Side-chain changes in a minibinder against a NUDIX hydrolase

The target is a NUDIX hydrolase from Pseudonocardiales.

Target sequence: MTYATYAATPYLRRLTADNGWRGELVRDRNGDIDVILAVRVGSTFTDAVVIMAEDQVVALRQYTHGEGLVLPGPVWQRSGRCEDVLAALFDLPAG

Starting binder sequence: SIEENVKKIYELFPKQGDMVVRAYLTAKKEKYERHKGEGKEAAKERRRKKAEILKELENDFSDFIDKRSR

Predicted structure:
């Protein structure tokens, strides 16, 4: 699975500030990356991506202005391998 | 730990914290379910591969990461 990074590379390149993403790292006590977090706030949809490993990725989409609902849940989510989750996320309508 | 990471998530994303925490906890739950019952040797190898790949992601996508540092 060393090549999973290559398969995910085109999608990972799209998680950039130029595309509206804000990325943050959470490191463990050894200084190693524990979690990669990314959020993009659009006018209609807000997206979040959590990357814990090549096969432990979750992405969510919710309405940006869902405040005032009892509990606004995600309108879409996907979990699994990084390349699969990101491909599905980027196939969603822009928002 | 999970509690420490949840606190960090709310600090990093005050407005989207609930959303990001939901995603984080989902990923943790699915990690546990996927790897439940694996031996200690398999778990060590999985953790080694995780560290290697996440470091490659950081190295390959420094623009993404570096903008947080500014």
């Amino acid at each position: 699975m060393t090549y999973a990074t290559y398969a995910a590379t085109p999608y990972l390149r799209r998680l950039t500030a130029d595309n509206g993403w804000r990325g943050e790292l959470v490191r463990d006590r050894n200084g190693d990356i524990d979690v990669i977090l990314a959020v993009r706030v659009g006018s209609t949809f807000t997206d979040a991506v959590v990357i814990m490993a090549e096969d432990q990725v979750v992405a969510l989409r919710q309405y940006t202005h869902g405040e005032g609902l009892v509990l606004p849940g995600p309108v879409w989510q996907r979990s699994g391998r990084c390349e699969d989750v990101l491909a599905a996320l980027f196939d969603l309508p822009a928002g | 730990s999970i509690e420490e990471n949840v606190k960090k998530i709310y600090e990093l994303f005050p407005k989207q914290g609930d959303m990001v925490v939901r995603a984080y906890l989902t990923a943790k739950k699915e990690k546990y379910e996927r790897h439940k019952g694996e031996g200690k040797e398999a778990a060590k190898e999985r953790r080694r591969k995780k560290a290697e790949i996440l470091k490659e992601l950081e190295n390959d996508f420094s623009d993404f990461i570096d903008k947080r540092s500014r």

Every structure and effect on binding described here is computed rather than measured.

1. Q: How does mutating the binder's glutamate 58 to aspartate fare against the template, meaning the best design so far? A: About equally, by prediction. The shorter acid keeps the salt bridge to target Arg27 and the packing against target Ile33, though binder Glu4 loses its salt bridge to target Arg29. Only improvements carry forward, so the starting design remains the template.

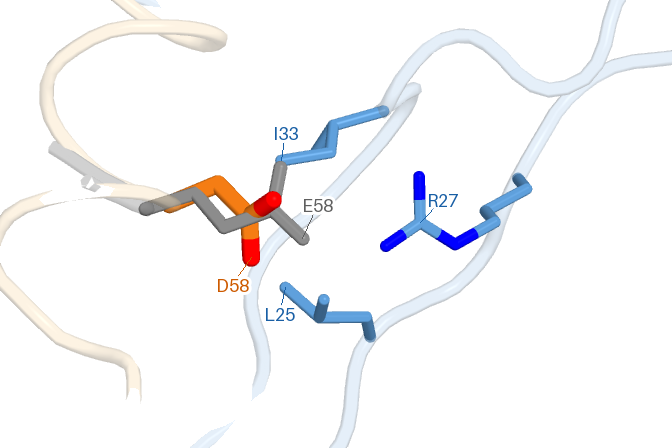
Binder glutamate 58 (gray) to aspartate (orange), with target Leu25, Arg27 and Ile33 in blue. Throughout, dashed lines are the polar contacts of just the one model drawn; the text counts only contacts that most of the models share.

2. Q: Should we expect leucine 54 to valine to boost binding? A: No, expect little change. Valine is smaller but still hydrophobic, and it rests against target Ile33 as leucine does. Binder Ile53 also picks up target Ala53.

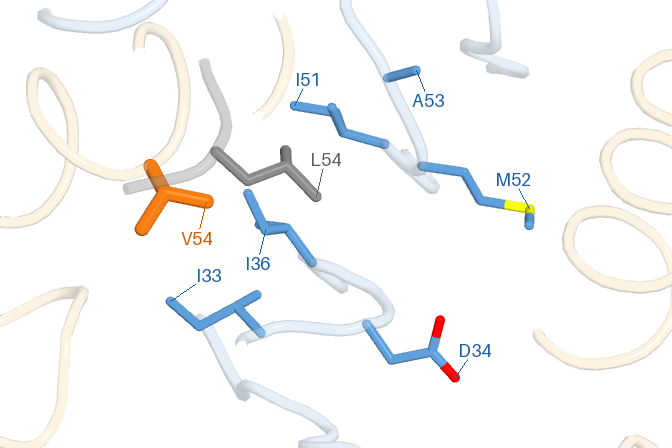
Leucine 54 to valine, with target Ile33, Ile36, Met52 and Ala53.

3. Q: How do lysine 31 to serine and alanine 51 to glutamine together change affinity? A: They are predicted to raise it, and this variant becomes the template. Binder Lys31 lies against target Met52 and Gln56, whereas serine hydrogen-bonds to that glutamine. Binder Gln51 reaches target Asp32, where alanine had no steady partner. Either mutation could be responsible, since neither is tested alone.

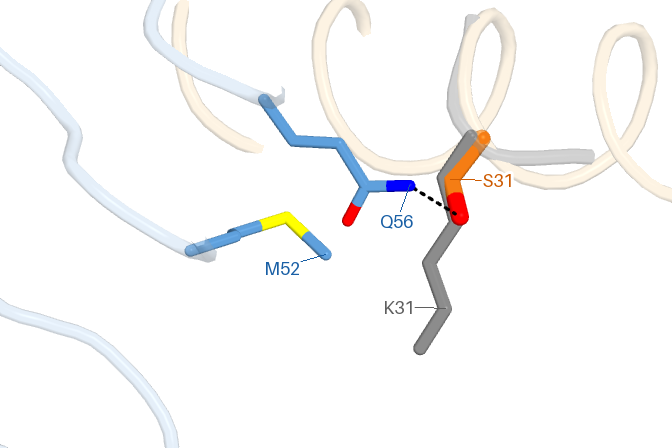
Lysine 31 to serine, with target Met52 and Gln56.

4. Q: Suppose we change glutamate 52 to aspartate. Is that an upgrade? A: No, the prediction is more of a wash. Neither acid makes lasting contact with the target from this spot on the binder's third helix, which probably explains the indifference.

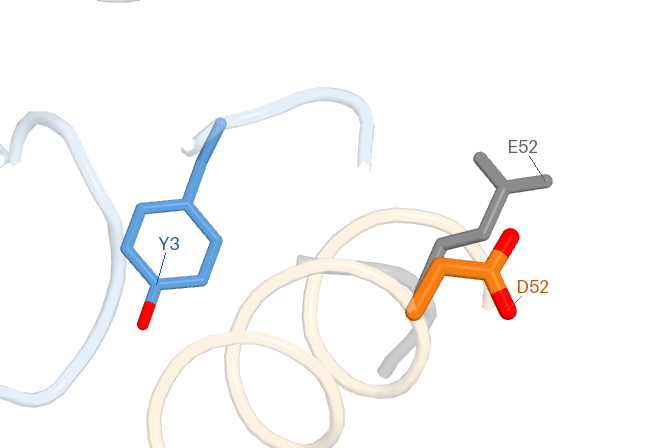
Glutamate 52 to aspartate, with target Tyr3.

5. Q: Would you expect arginine 34 to histidine, plus leucine 57 to valine, to help the binder engage? A: No, modelled engagement seems unaffected. Binder Arg34 only grazes target Asp55, and histidine finds no steady partner. Binder Val57 keeps target Ile36 but gives up leucine's contacts with target Thr5 and Leu12, at no evident net cost.

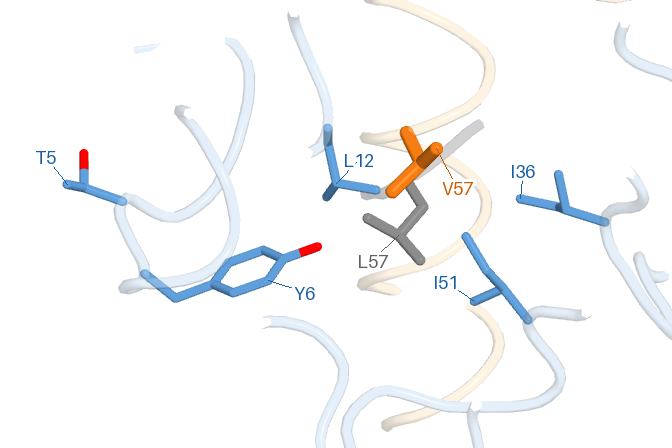
Leucine 57 to valine, with target Thr5, Leu12 and Ile36.

6. Q: How does the phenylalanine 64 to leucine variant compare with the template? A: They come out about level in predicted binding. Sitting in the binder's tail, leucine keeps the ring's contacts with target Leu15 and Thr16 and adds target Ala17, Trp21, Arg22 and Gly23. Touching more residues does not necessarily make a better interface.

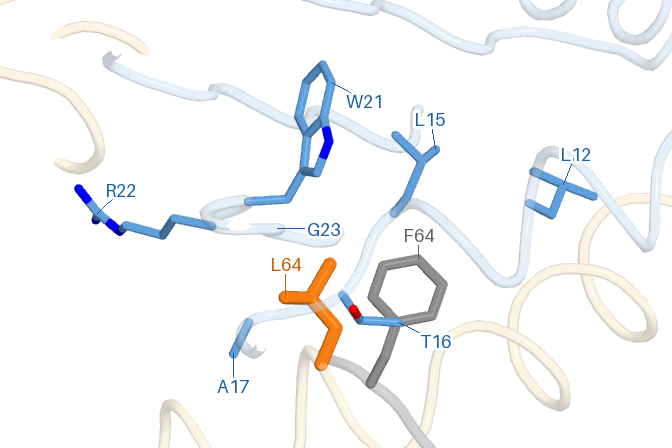
Phenylalanine 64 to leucine, with target Leu15, Thr16, Trp21 and Gly23.

7. Q: Should we expect a boost from leucine 57 to isoleucine? A: Yes, a boost is predicted, and the mutation joins the template. Isoleucine holds on to target Leu12 and Ile36 and lets go of target Thr5. Elsewhere, binder Leu54 gains target Ile36, and binder Arg47 forms a salt bridge with target Asp32. Isoleucine's shape may seat the third helix better. Valine branches similarly but brought no gain in its paired variant, so size may matter too.

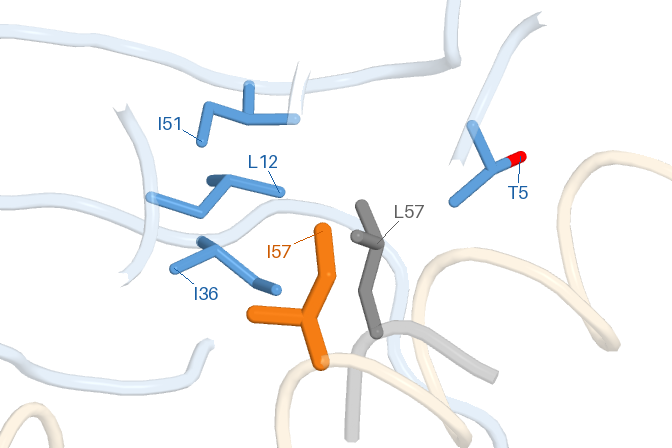
Leucine 57 to isoleucine, with target Thr5, Leu12, Ile36 and Ile51.

8. Q: What does alanine 23 to lysine do to affinity? A: It sharply lowers predicted affinity. Ala23, on the binder's second helix, nestles against target Val50, Val58 and Leu60. Lysine hydrogen-bonds to target Gln77 but loses Val50, while binder Met19 loses target Thr46, Asp47 and Ala48. A long, charged side chain probably fits this close hydrophobic contact poorly and disturbs its neighbors.

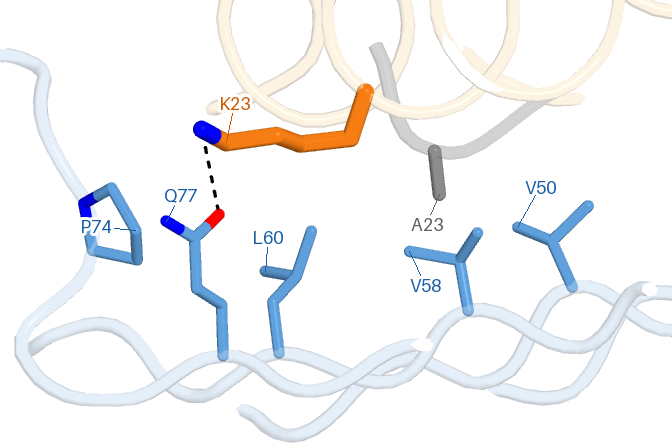
Alanine 23 to lysine, with target Val50, Val58, Leu60 and Gln77.

9. Q: Suppose we combine glutamate 30 to lysine with glutamate 58 to leucine. Is that an upgrade? A: No, computed binding hardly moves. Binder Lys30 touches target Ser79 without glutamate's hydrogen bond. Binder Leu58 forfeits the salt bridge to target Arg27 and leans on target Leu25 and Ile36. New polar links from binder Tyr24 and Lys28 to target Asp34 may offset the losses.

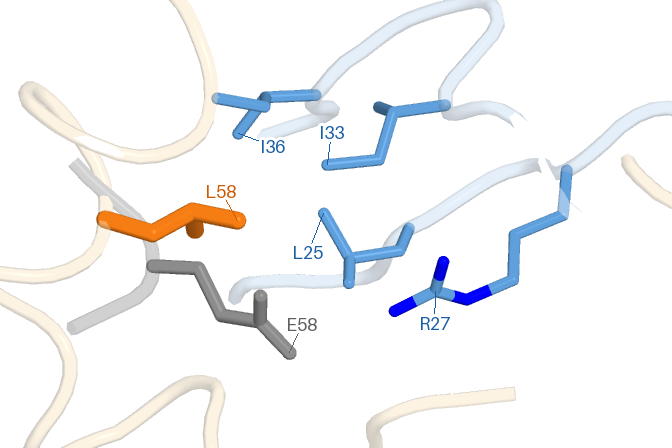
Glutamate 58 to leucine, with target Leu25, Arg27, Ile33 and Ile36.

10. Q: Would methionine 19 to leucine, together with leucine 54 to valine, help engagement? A: No, the pair is expected to hinder it. Binder Leu19 loses target Asp47, and binder Val54 loses target Met52. The valine was tolerated in variant 2, hinting that flexible methionine suits position 19 better than branched leucine. The template has since changed, however, so the cause remains uncertain.

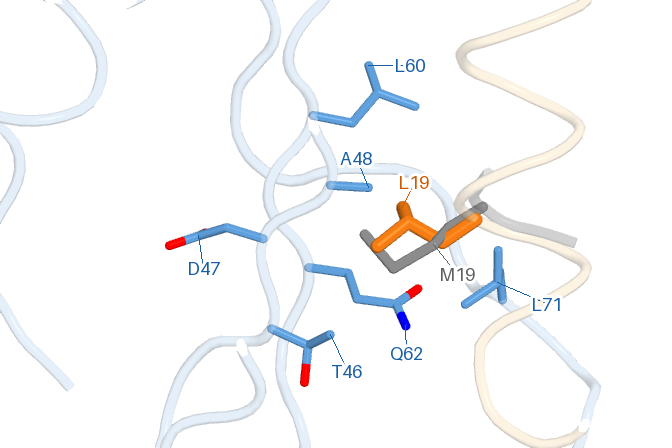
Methionine 19 to leucine, with target Thr46, Asp47, Ala48 and Leu60.

11. Q: How does leucine 54 to glutamate fare against the template? A: Worse, by prediction. Leucine sits among target Ile33, Ile36 and Met52, and glutamate retains only Ile33. The likely cost is lost hydrophobic packing, along with a charge placed on a greasy surface.

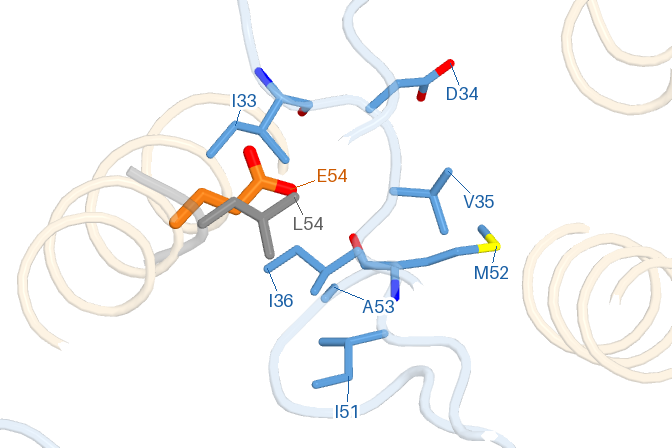
Leucine 54 to glutamate, with target Ile33, Ile36 and Met52.

12. Q: Should phenylalanine 64 to leucine boost binding now that the template carries Ile57? A: No, again expect no real change. Here phenylalanine contacts target Leu15, Gly23, Ile36 and Ala38, with a backbone hydrogen bond to Gly23. Leucine touches only target Thr16, but binder Phe61 takes up target Leu15 and Ile36, perhaps filling in for the missing ring.

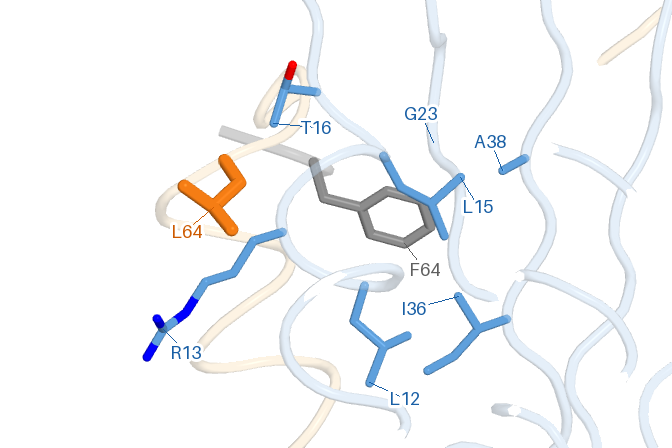
Phenylalanine 64 to leucine, with target Leu15, Thr16, Ile36 and Ala38.

13. Q: How does serine 1 to alanine change affinity? A: Predicted affinity stays about the same. This is the very tip of the binder, and neither residue has a stable contact with the target.

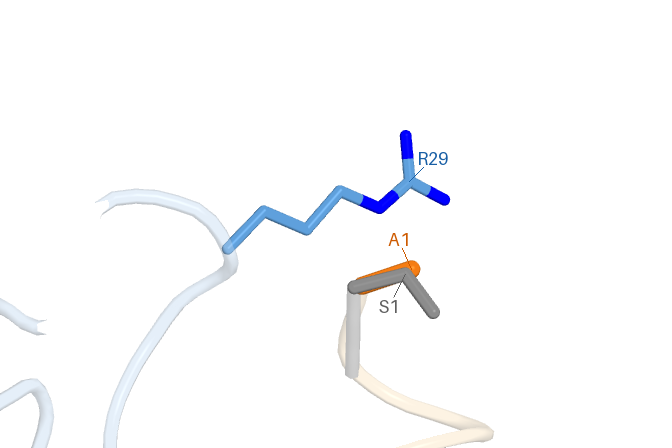
Serine 1 to alanine, with target Arg29.

14. Q: Suppose we mutate phenylalanine 64 to tryptophan. Would that be an upgrade? A: No, it is modelled as a wash. Tryptophan preserves phenylalanine's contacts, adds target Thr16 and hydrogen-bonds to the backbone of target Leu15. The contacts do not explain why these additions bring no benefit.

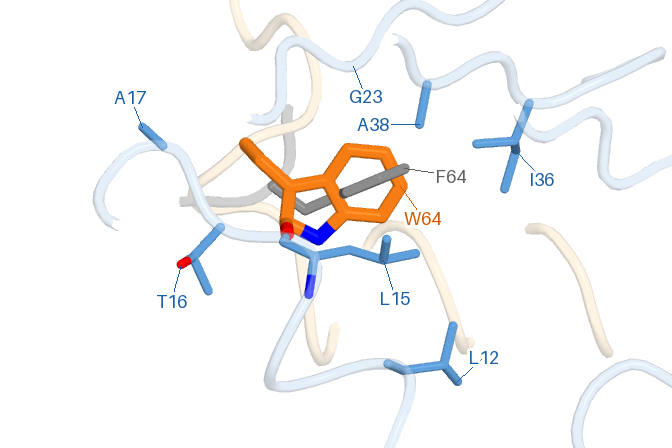
Phenylalanine 64 to tryptophan, with target Leu15, Thr16, Gly23 and Ile36.

15. Q: Would you expect isoleucine 9 to valine, with leucine 54 to arginine, to help? A: No, predicted engagement is far worse. Binder residue 9 only brushes target Leu37 either way. Binder Arg54 makes a salt bridge with target Asp34 and hydrogen-bonds to the target backbone, but loses leucine's packing against target Ile36 and Met52. As with glutamate, charge at this hydrophobic site is the likely problem, although the mutations are not separated.

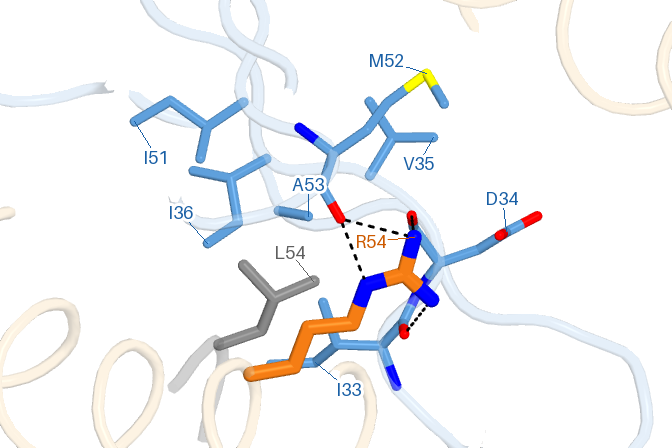
Leucine 54 to arginine, with target Ile33, Asp34, Ile36 and Met52.

16. Q: How does the isoleucine 65 to valine variant fare beside the template? A: About equally well in the prediction. This binder tail residue trades target Leu25 for target Gly23, suggesting that the tail can settle in more than one way.

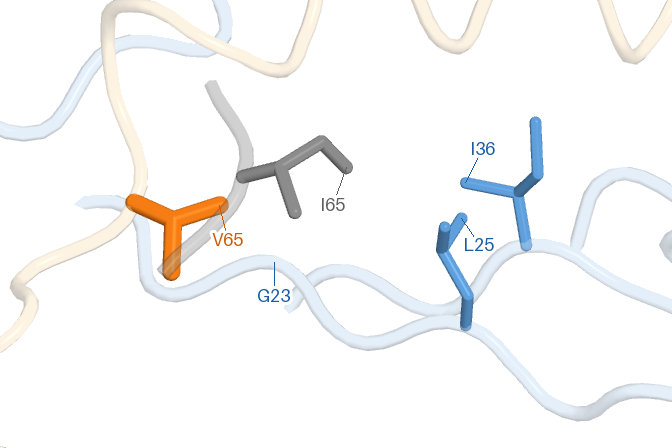
Isoleucine 65 to valine, with target Gly23, Leu25 and Ile36.

17. Q: Should we expect alanine 23 to tyrosine to strengthen binding? A: No, expect a decline. Like lysine, tyrosine gains a hydrogen bond to target Gln77 and loses target Val50. Binder Arg22 also comes away from target Leu60 and Pro74, and binder Thr26 from target Val58. Since tyrosine is uncharged, bulk looks like the shared problem.

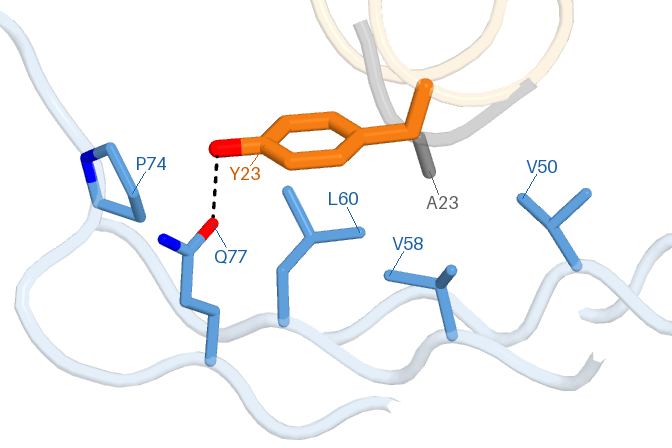
Alanine 23 to tyrosine, with target Val50, Val58, Leu60 and Gln77.

18. Q: How does isoleucine 53 to phenylalanine affect affinity? A: It raises predicted affinity, and this variant becomes the template. Isoleucine scarcely reaches target Glu54, whereas the ring settles among target Tyr6, Leu12, Ile51, Ala53, Glu54 and Cys82. Binder Leu54 and Ile57 also gain target Ile51. Phenylalanine appears to fill a largely hydrophobic pocket that isoleucine leaves open.

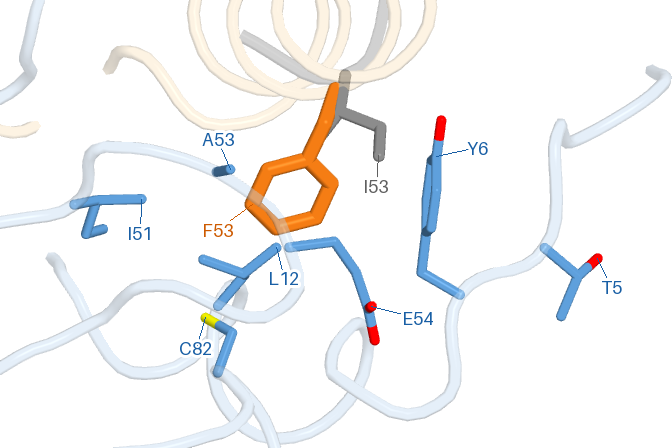
Isoleucine 53 to phenylalanine, with target Tyr6, Leu12, Ile51 and Cys82.

19. Q: Suppose we switch glutamate 30 to threonine. Is that an upgrade? A: No, predicted binding is much the same, so glutamate stays. The shorter threonine loses the hydrogen bond to target Ser79 and finds no replacement, suggesting that this bond contributes little.

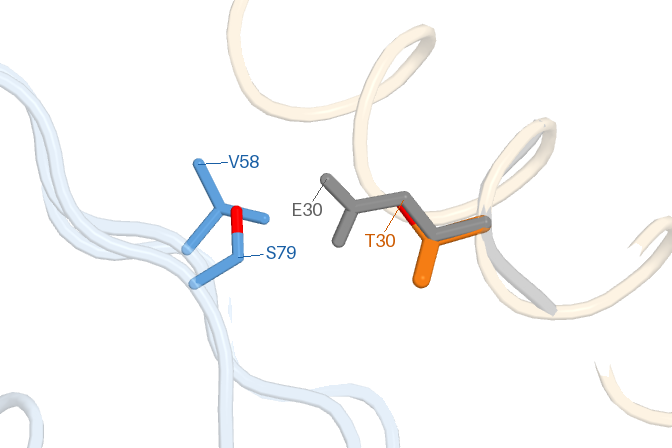
Glutamate 30 to threonine, with target Val58 and Ser79.

The best design overall is variant 18, which carries lysine 31 to serine, alanine 51 to glutamine, isoleucine 53 to phenylalanine and leucine 57 to isoleucine. It is predicted to bind far better than the start, and its interface is modelled with confidence.

Final binder sequence: SIEENVKKIYELFPKQGDMVVRAYLTAKKESYERHKGEGKEAAKERRRKKQEFLKEIENDFSDFIDKRSR

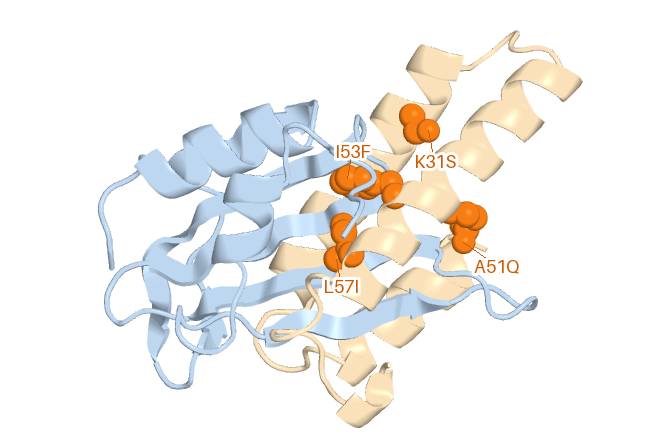
The final complex, with the target pale blue, the binder pale orange and side chains that differ from the start as orange spheres.

What does this target want from a binder? The predictions favor a well-fitted hydrophobic face on the binder's third helix: phenylalanine at 53 for the pocket around target Tyr6, Leu12 and Ile51, a nonpolar residue such as leucine at 54, and isoleucine at 57 against target Leu12 and Ile36. On the second helix they favor a small alanine at 23 and, less certainly, methionine at 19. Binder Ser31 and Gln51 are favored as a pair, making polar contacts with target Gln56 and the backbone of target Ile33.

Binder positions 1, 30, 52, 58 and 65 tolerate the mutations tried, and position 64 accepts leucine, phenylalanine or tryptophan. The predictions argue against bulk at 23 and charge at 54, even when the new side chain offers a hydrogen bond or salt bridge in return.